The target is a metal-sulfur cluster assembly factor from Bacteroidota, possibly just one domain of it.

Target sequence: METKAPDTLERVLETLKYIIDPEIGINIVDLGLVYKVTAEEERIYIELTLTTKGCPMSGTITTATQQILKRMFPTHGIEVELVWWPMWSPELITDEGRRQLDKM

Starting nanobody, numbered sequentially along the chain: QVQLVESGGGLVQVGGSLRLSCVVSGSISVIGPMGWYRQAPGKRREMVADINVNGAAKYAGSVKGRFTISRDNAKKTSYLQMNNVKPEDTGVYYCRLSGRDSYWGQGTQVTVSS

Structure prediction before any mutation:
């Protein structure tokens, strides 16, 4: 039997589910927009993509991501980067993301 | 420090199955794109399968339909299920964690015997 609190990576991923893509209405994790999460003792680094390059909401999503992570992890430096490779496609949507789209 | 440790390699008969595992450990906690690569003697290392953080996968044409990559982010582990293996699948299989910096495992030998 092993008892453990969620590690920082698990907490970061759960926190990112609060960030909603305002055009689609689904969180960025379930849309497959989170490409990489690195958690160090005093640093959290996130690579995100967007469903389209040049999306007018890109600043909104990246700013919201940085702000929520700074609030939830006040002892960590937060770095969020937009990356474009590999290009996002609907195949990256999780099963949960698809279920939520079906309910809309 | 990030370390990748492969396991599950060995001898398998043509048409058989084998499951490889790759555990990510170390002082830095990371979730990122993972992949499996292989290298036969005298040949270049080639991509076999890649999987992103959310579980979406891509495969080399030579293994499509026979191999399945999967991951368990809670265990920081990637799996390669190899079904219906062929002699050309023989080689050393390497796990990769991709990103700004890439990390490689030590490799695990898979030998397909007829």
């Amino acid at each position: 039997m092993e008892t453990k609190a969620p590690d920082t990576l698990e907490r970061v991923l759960e926190t990112l589910k609060y960030i909603i893509d305002p055009e689609i209405g689904i969180n960025i994790v379930d849309l497959g927009l989170v490409y990489k999460v690195t958690a160090e003792e005093e640093r959290i680094y996130i690579e995100l993509t967007l469903t389209t390059k040049g999306c007018p909401m890109s600043g909104t999503i990246t700013t919201a991501t940085q702000q929520i992570l700074k609030r939830m992890f006040p002892t960590h430096g937060i770095e969020v980067e937009l990356v474009w490779w590999p290009m996002w496609s609907p195949e990256l949507i999780t099963d949960e993301g698809r279920r939520q789209l079906d309910k809309m | 420090q990030v370390q990748l440790v492969e396991s599950g390699g060995g001898l398998v008969q043509v048409g058989g199955s084998l499951r490889l595992s790759c555990v990510v450990s170390g002082s830095i906690s990371v979730i990122g794109p993972m992949g499996w690569y292989r290298q036969a003697p005298g040949k270049r290392r080639e991509m076999v399968a890649d999987i992103n953080v959310n579980g979406a996968a891509k495969y080399a044409g030579s293994v499509k339909g026979r191999f399945t990559i999967s991951r368990d982010n809670a265990k920081k582990t990637s799996y390669l299920q190899m079904n219906n293996v062929k002699p050309e699948d023989t080689g050393v299989y390497y796990c990769r964690l991709s990103g700004r910096d890439s990390y490689w495992g030590q490799g695990t030998q898979v030998t397909v015997s007829s």

Every structure and every effect on binding described here is a computational prediction, not a measurement.

With the first candidate, Val53Ile in CDR2, predicted binding goes up. The original valine only grazes the target's Val34, Tyr35 and Lys36, while isoleucine, one carbon longer, settles against Val34. That extra reach probably makes for a snugger hydrophobic fit. Elsewhere, binder Val30 gains contact with target Lys36, binder Asn52 meets target Leu92, and the backbone of binder Arg100 hydrogen-bonds to target Glu47. This becomes the best design so far.

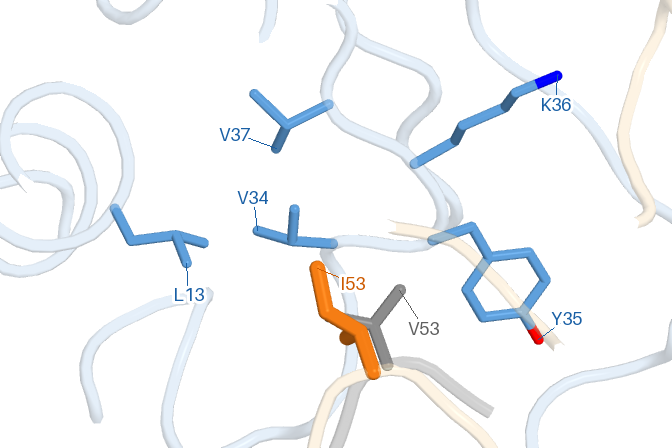
Val53Ile, with the old side chain in gray, the new one in orange, and target residues including Val34, Tyr35 and Lys36 in blue. In every panel, a dashed line is a polar contact in that particular model; the discussion ignores those that don't recur across predictions.

Relative to that design, Ser98Tyr in CDR3 seems to leave predicted complex formation unaffected. Serine hardly reaches the target's Lys36, whereas the tyrosine ring lies against Trp85 and Pro86 in a target loop. Both are natural partners for an aromatic ring, but the binder's Asp101 also loses its backbone hydrogen bond to Lys36, and there is no net gain. The mutation is not kept.

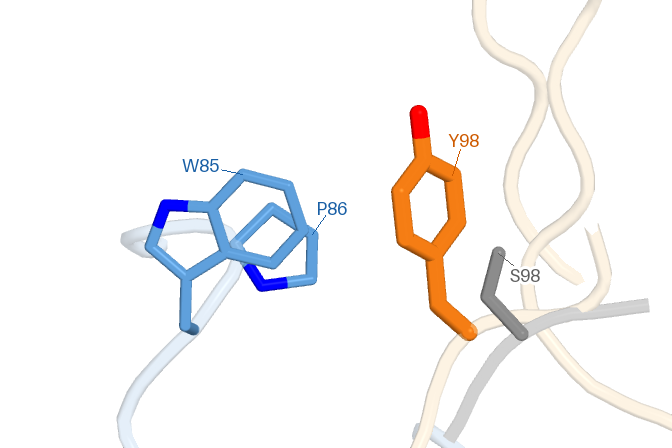
Ser98Tyr beside the target's Trp85 and Pro86.

Versus the best design so far, the Ser29Phe variant is predicted to be a much weaker binder. Ser29, in CDR1, rests against the target's Leu9 and makes a backbone-to-backbone hydrogen bond with Ala39 in a target strand. With phenylalanine, no reliable pose emerges. A plausible reading is that the ring is too big for a spot where the two backbones must come so close. Serine stays.

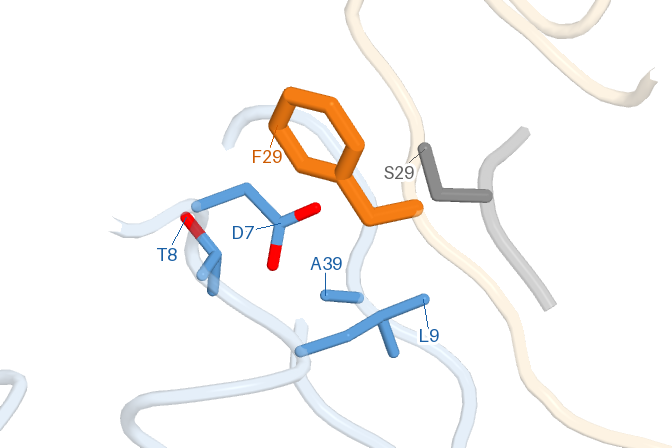
Ser29Phe with the target's Asp7, Thr8, Leu9 and Ala39.

Predicted binding goes down with Asn54Phe in CDR2. The asparagine hydrogen-bonds to the backbone of target Val29 and leans on target Thr94. A phenylalanine side chain cannot make that bond, which may be part of the trouble, though its placement is too uncertain to show new contacts. Asparagine is retained.

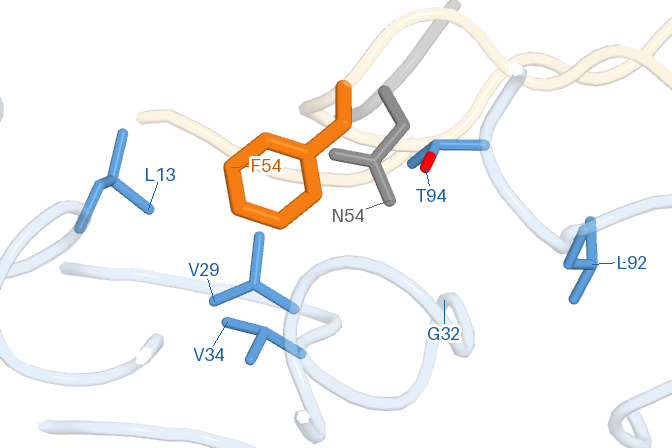
Asn54Phe among target residues including Val29, Gly32 and Thr94.

Val30Tyr, in CDR1, appears to strongly disfavor the modelled complex. The valine sits against Lys36 and Thr38 on the target's strand, and the tyrosine variant cannot be positioned with confidence. Valine is compact and well suited to strand geometry, so the much larger ring may keep CDR1 from lying flush. The mutation is dropped.

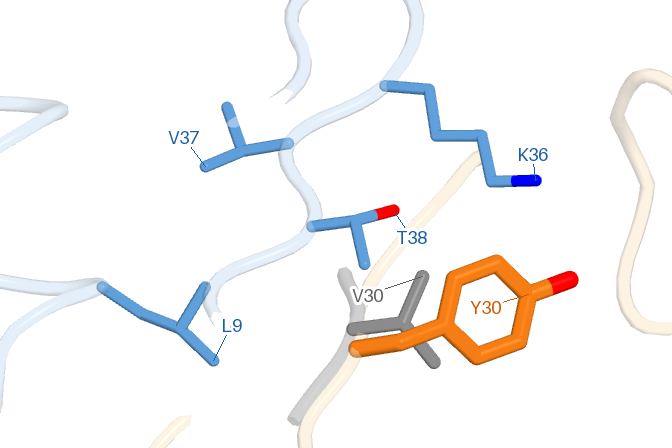
Val30Tyr next to the target's Leu9, Lys36, Val37 and Thr38.

The Ile53Gln variant is expected to bind far more weakly than the best design so far. It trades the isoleucine touching target Val34 for a polar amide and yields no trustworthy pose. Burying an amide among greasy side chains is costly, so this position likely needs to be hydrophobic, with isoleucine filling it better than valine. Ile53 remains.

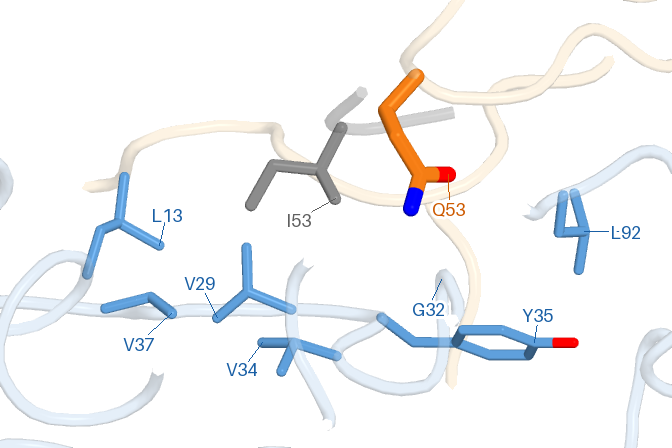
Ile53Gln surrounded by target residues including Leu13, Val34 and Val37.

With Ile31Val in CDR1, computed binding falls. Both residues touch the target's Leu9 and form a backbone-to-backbone hydrogen bond with its Val37, so the contacts alone do not explain the drop. The shorter valine may simply cover this hydrophobic patch less completely. Isoleucine stays.

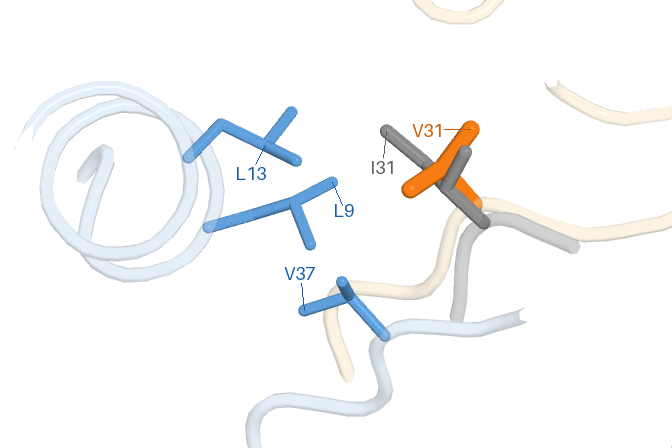
Ile31Val facing the target's Leu9, Leu13 and Val37.

Asn54Leu seems to disfavor complex formation in the prediction. Leucine touches target Val29 and Thr94 but gives up the hydrogen bond to the Val29 backbone. The binder's Asn52 gains a hydrogen bond to the backbone of target Leu92, and its Ile53 reaches target Leu13. However, binder Ile28, Ser29 and Val30 lose their packing against target Glu40, Leu9 and Thr38, respectively. Together with the phenylalanine result, this suggests that asparagine's polar bond helps seat the binder, and it is kept.

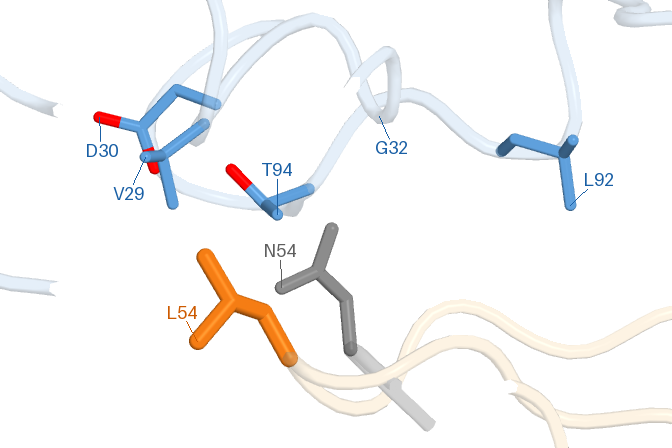
Asn54Leu near target residues including Val29, Leu92 and Thr94.

Against the best design so far, Ser29Ile gives what is predicted to be a far weaker binder. In place of serine's contact with target Leu9 and backbone pairing with target Ala39, there is no dependable pose. An aromatic and a branched side chain have now fared alike here, hinting that space is tight despite the hydrophobic neighbor. Serine is retained.

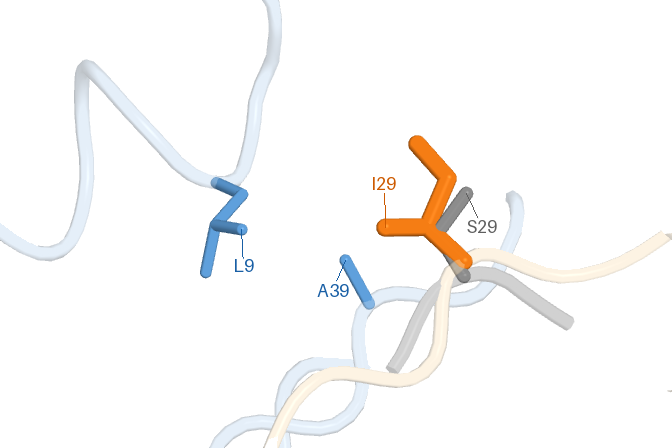
Ser29Ile alongside the target's Leu9 and Ala39.

Predicted binding declines with Gly99Gln in CDR3. Glycine only brushes the target's Lys36 and Glu47, and glutamine makes fuller contact with Lys36. Its neighbors lose out, though. Binder Arg100 gives up its backbone hydrogen bond to Glu47 and its packing against target Glu81, while binder Asp101 loses its backbone bond to Lys36. Glycine's small size or flexibility probably lets the loop lie close, and it stays.

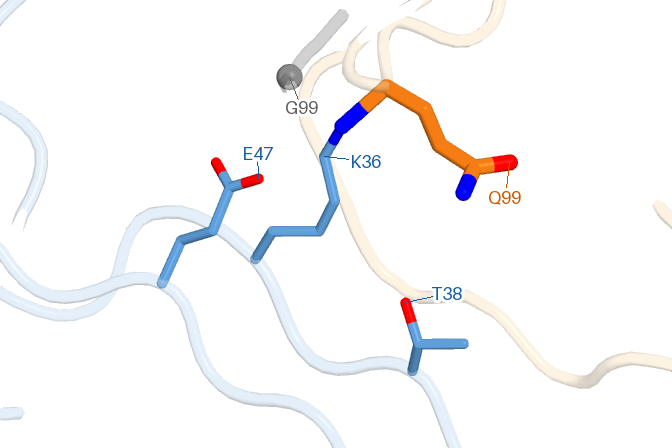
Gly99Gln with the target's Lys36, Thr38 and Glu47.

Pro33Ile, in CDR1, appears to strongly favor the modelled complex. Proline rests on the target's Tyr35 but has no backbone NH to donate. Isoleucine keeps that contact, reaches target Pro86, and forms a backbone-to-backbone hydrogen bond with Tyr35. This extends the pairing that binder residues 29 and 31 make along the same strand, a likely reason for the gain. Binder Ile53 also reaches target Leu13, and binder Asn52 swaps packing against target Leu92 for a hydrogen bond to its backbone. Val53Ile/Pro33Ile is now the best design so far.

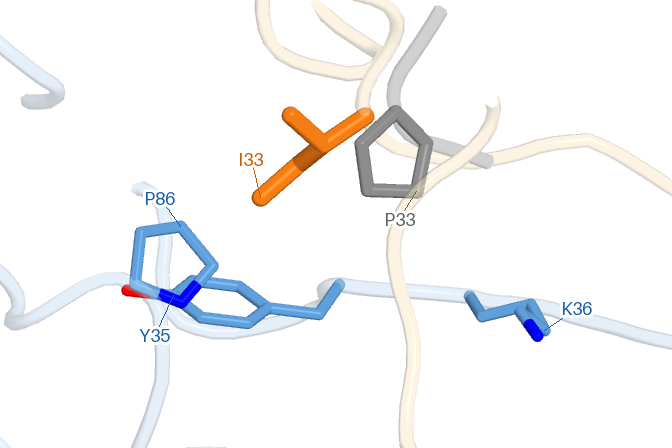
Pro33Ile beside the target's Tyr35, Lys36 and Pro86.

Versus this design, the Ile31Tyr variant is predicted to bind about equally well. Isoleucine now touches the target's Leu9, Leu13 and Val37. Tyrosine keeps both leucine contacts and the backbone bond to Val37 but no longer packs against that valine. Meanwhile, binder Ile53 touches target Lys36 and binder Lys58 hydrogen-bonds to the backbone of target Met87. The site seems to tolerate a larger side chain better than a smaller one, but Ile31 is left in place.

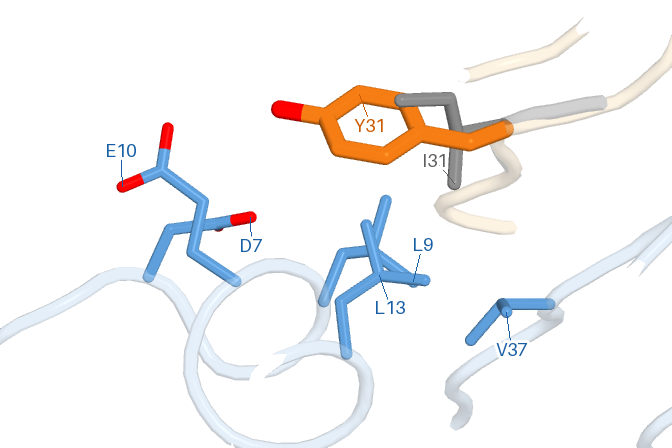
Ile31Tyr among target residues including Leu9, Leu13 and Val37.

With Asp101Asn in CDR3, computed binding stays roughly where it was. Aspartate's backbone hydrogen-bonds to the target's Lys36, while asparagine only skims that residue. Apparently neither this bond nor the negative charge matters much here. The mutation is not adopted.

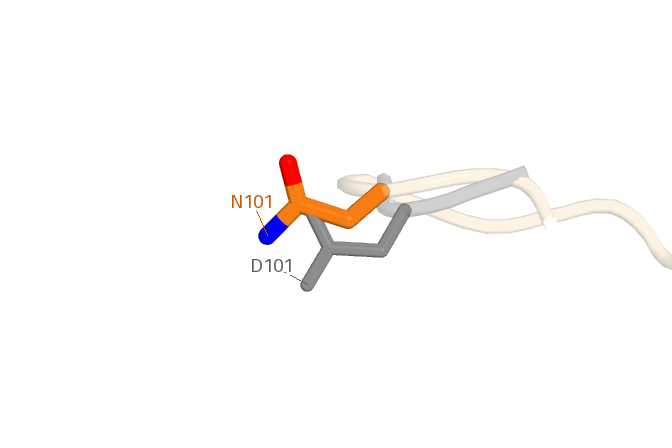
Asp101Asn, with no target residue close enough to be drawn.

Ser98Tyr, now added to Val53Ile/Pro33Ile, seems to greatly favor complex formation in the prediction. Serine's backbone hydrogen bond to target Lys36 gives way to ring packing against target Trp85 and Pro86, and binder Asn52 loses its bond to target Leu92. The same ring contacts brought no benefit earlier, and the two backgrounds differ only by Pro33Ile. Since Ile33 also touches Pro86, it may brace the binder so that the tyrosine pays off. This candidate becomes the best design so far.

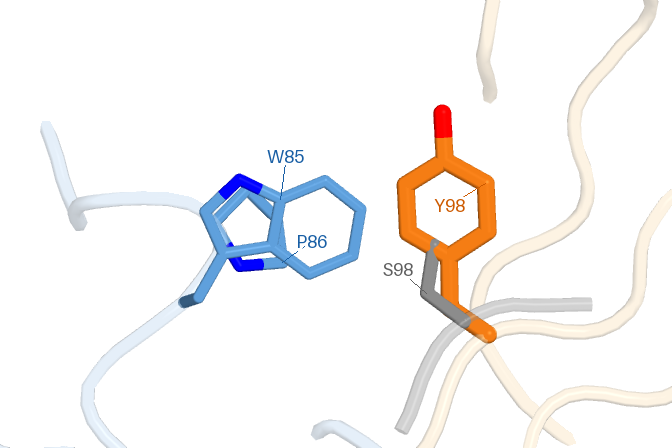
Ser98Tyr in the Ile33 background, with the target's Trp85 and Pro86.

The Tyr98Asp variant is expected to be a weaker binder than that design. Like serine, aspartate hydrogen-bonds through its backbone to target Lys36 and misses Trp85 and Pro86. The binder's Arg96 loses contact with Trp85 too. A small, charged side chain seems a poor substitute for a ring on this nonpolar surface, so tyrosine stays.

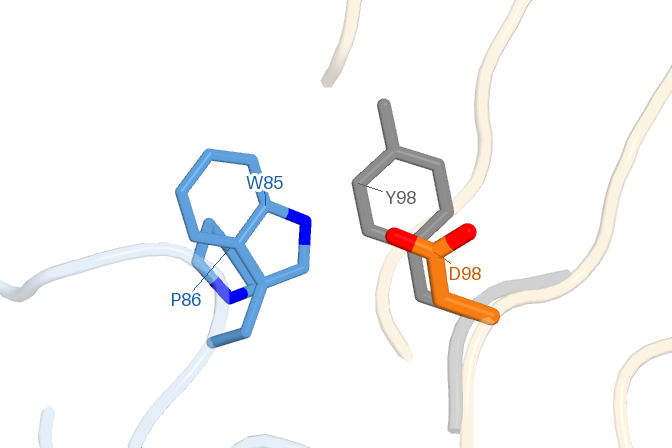
Tyr98Asp next to the target's Trp85 and Pro86.

Predicted binding drops sharply with Gly32Arg in CDR1. Glycine sits just within reach of the target's Tyr35 and Lys36. Arginine pairs backbones with Tyr35, touches Tyr35 and Pro86, forms a salt bridge with Glu47, and hydrogen-bonds to the backbone of Trp85. But all those target contacts belong to a different pose. The original arrangement probably has no room for arginine, and the new contacts do not appear to make up for leaving it. Glycine is kept.

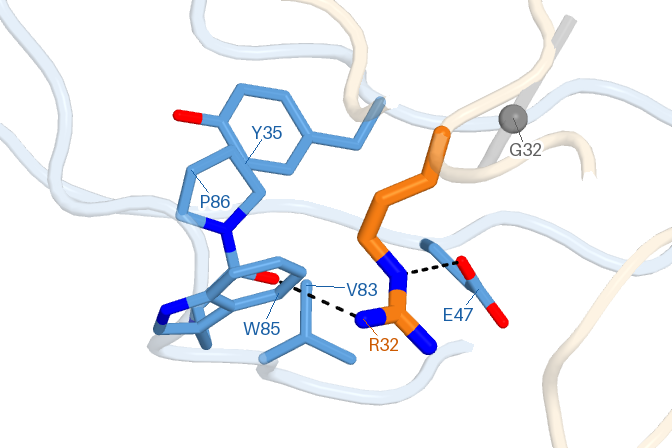
Gly32Arg, with the old binder laid onto the new pose and target residues including Tyr35, Glu47, Trp85 and Pro86.

The best design overall is Pro33Ile/Val53Ile/Ser98Tyr, which has a confidently modelled interface and is predicted to bind far better than the starting nanobody.

Final sequence: QVQLVESGGGLVQVGGSLRLSCVVSGSISVIGIMGWYRQAPGKRREMVADININGAAKYAGSVKGRFTISRDNAKKTSYLQMNNVKPEDTGVYYCRLYGRDSYWGQGTQVTVSS

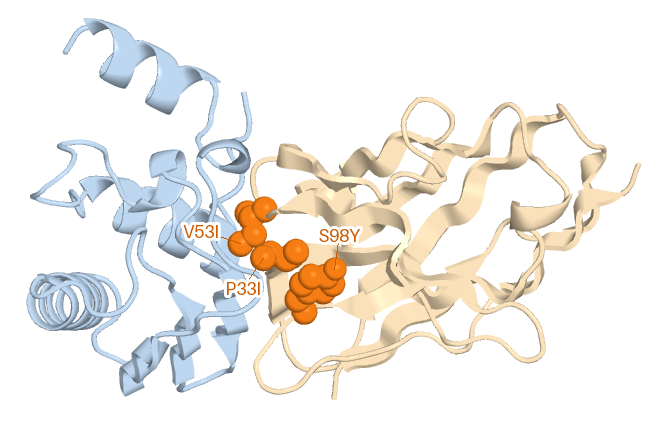
The whole final complex, with the target in pale blue, the binder in pale orange, and the side chains that differ from the start as orange spheres.

Above all, the predictions favor a CDR1 that runs along the target's strand, with binder residues 29, 31 and 33 pairing backbones with target Ala39, Val37 and Tyr35. That means a small serine at 29, a compact valine at 30, glycine at 32, and isoleucine rather than proline at 33. Position 31 prefers a hydrophobic side chain larger than valine against target Leu9 and Leu13, and isoleucine and tyrosine do about equally well.

In CDR2, the models favor isoleucine at 53, against target Leu13 and Val34, and asparagine at 54, bonded to the target's Val29 backbone. In CDR3, they favor tyrosine at 98 on target Trp85 and Pro86, provided Ile33 is present. Glycine at 99 seems to let binder Arg100 reach target Glu47 and Glu81, forming a salt bridge with the latter, while the charge at 101 looks dispensable.

The predictions discourage added bulk at binder positions 29, 30, 32 and 99, a polar residue at 53, a hydrophobic one at 54, and aspartate at 98. New contacts tend to help when they build on the CDR1 pairing and leave the pose intact.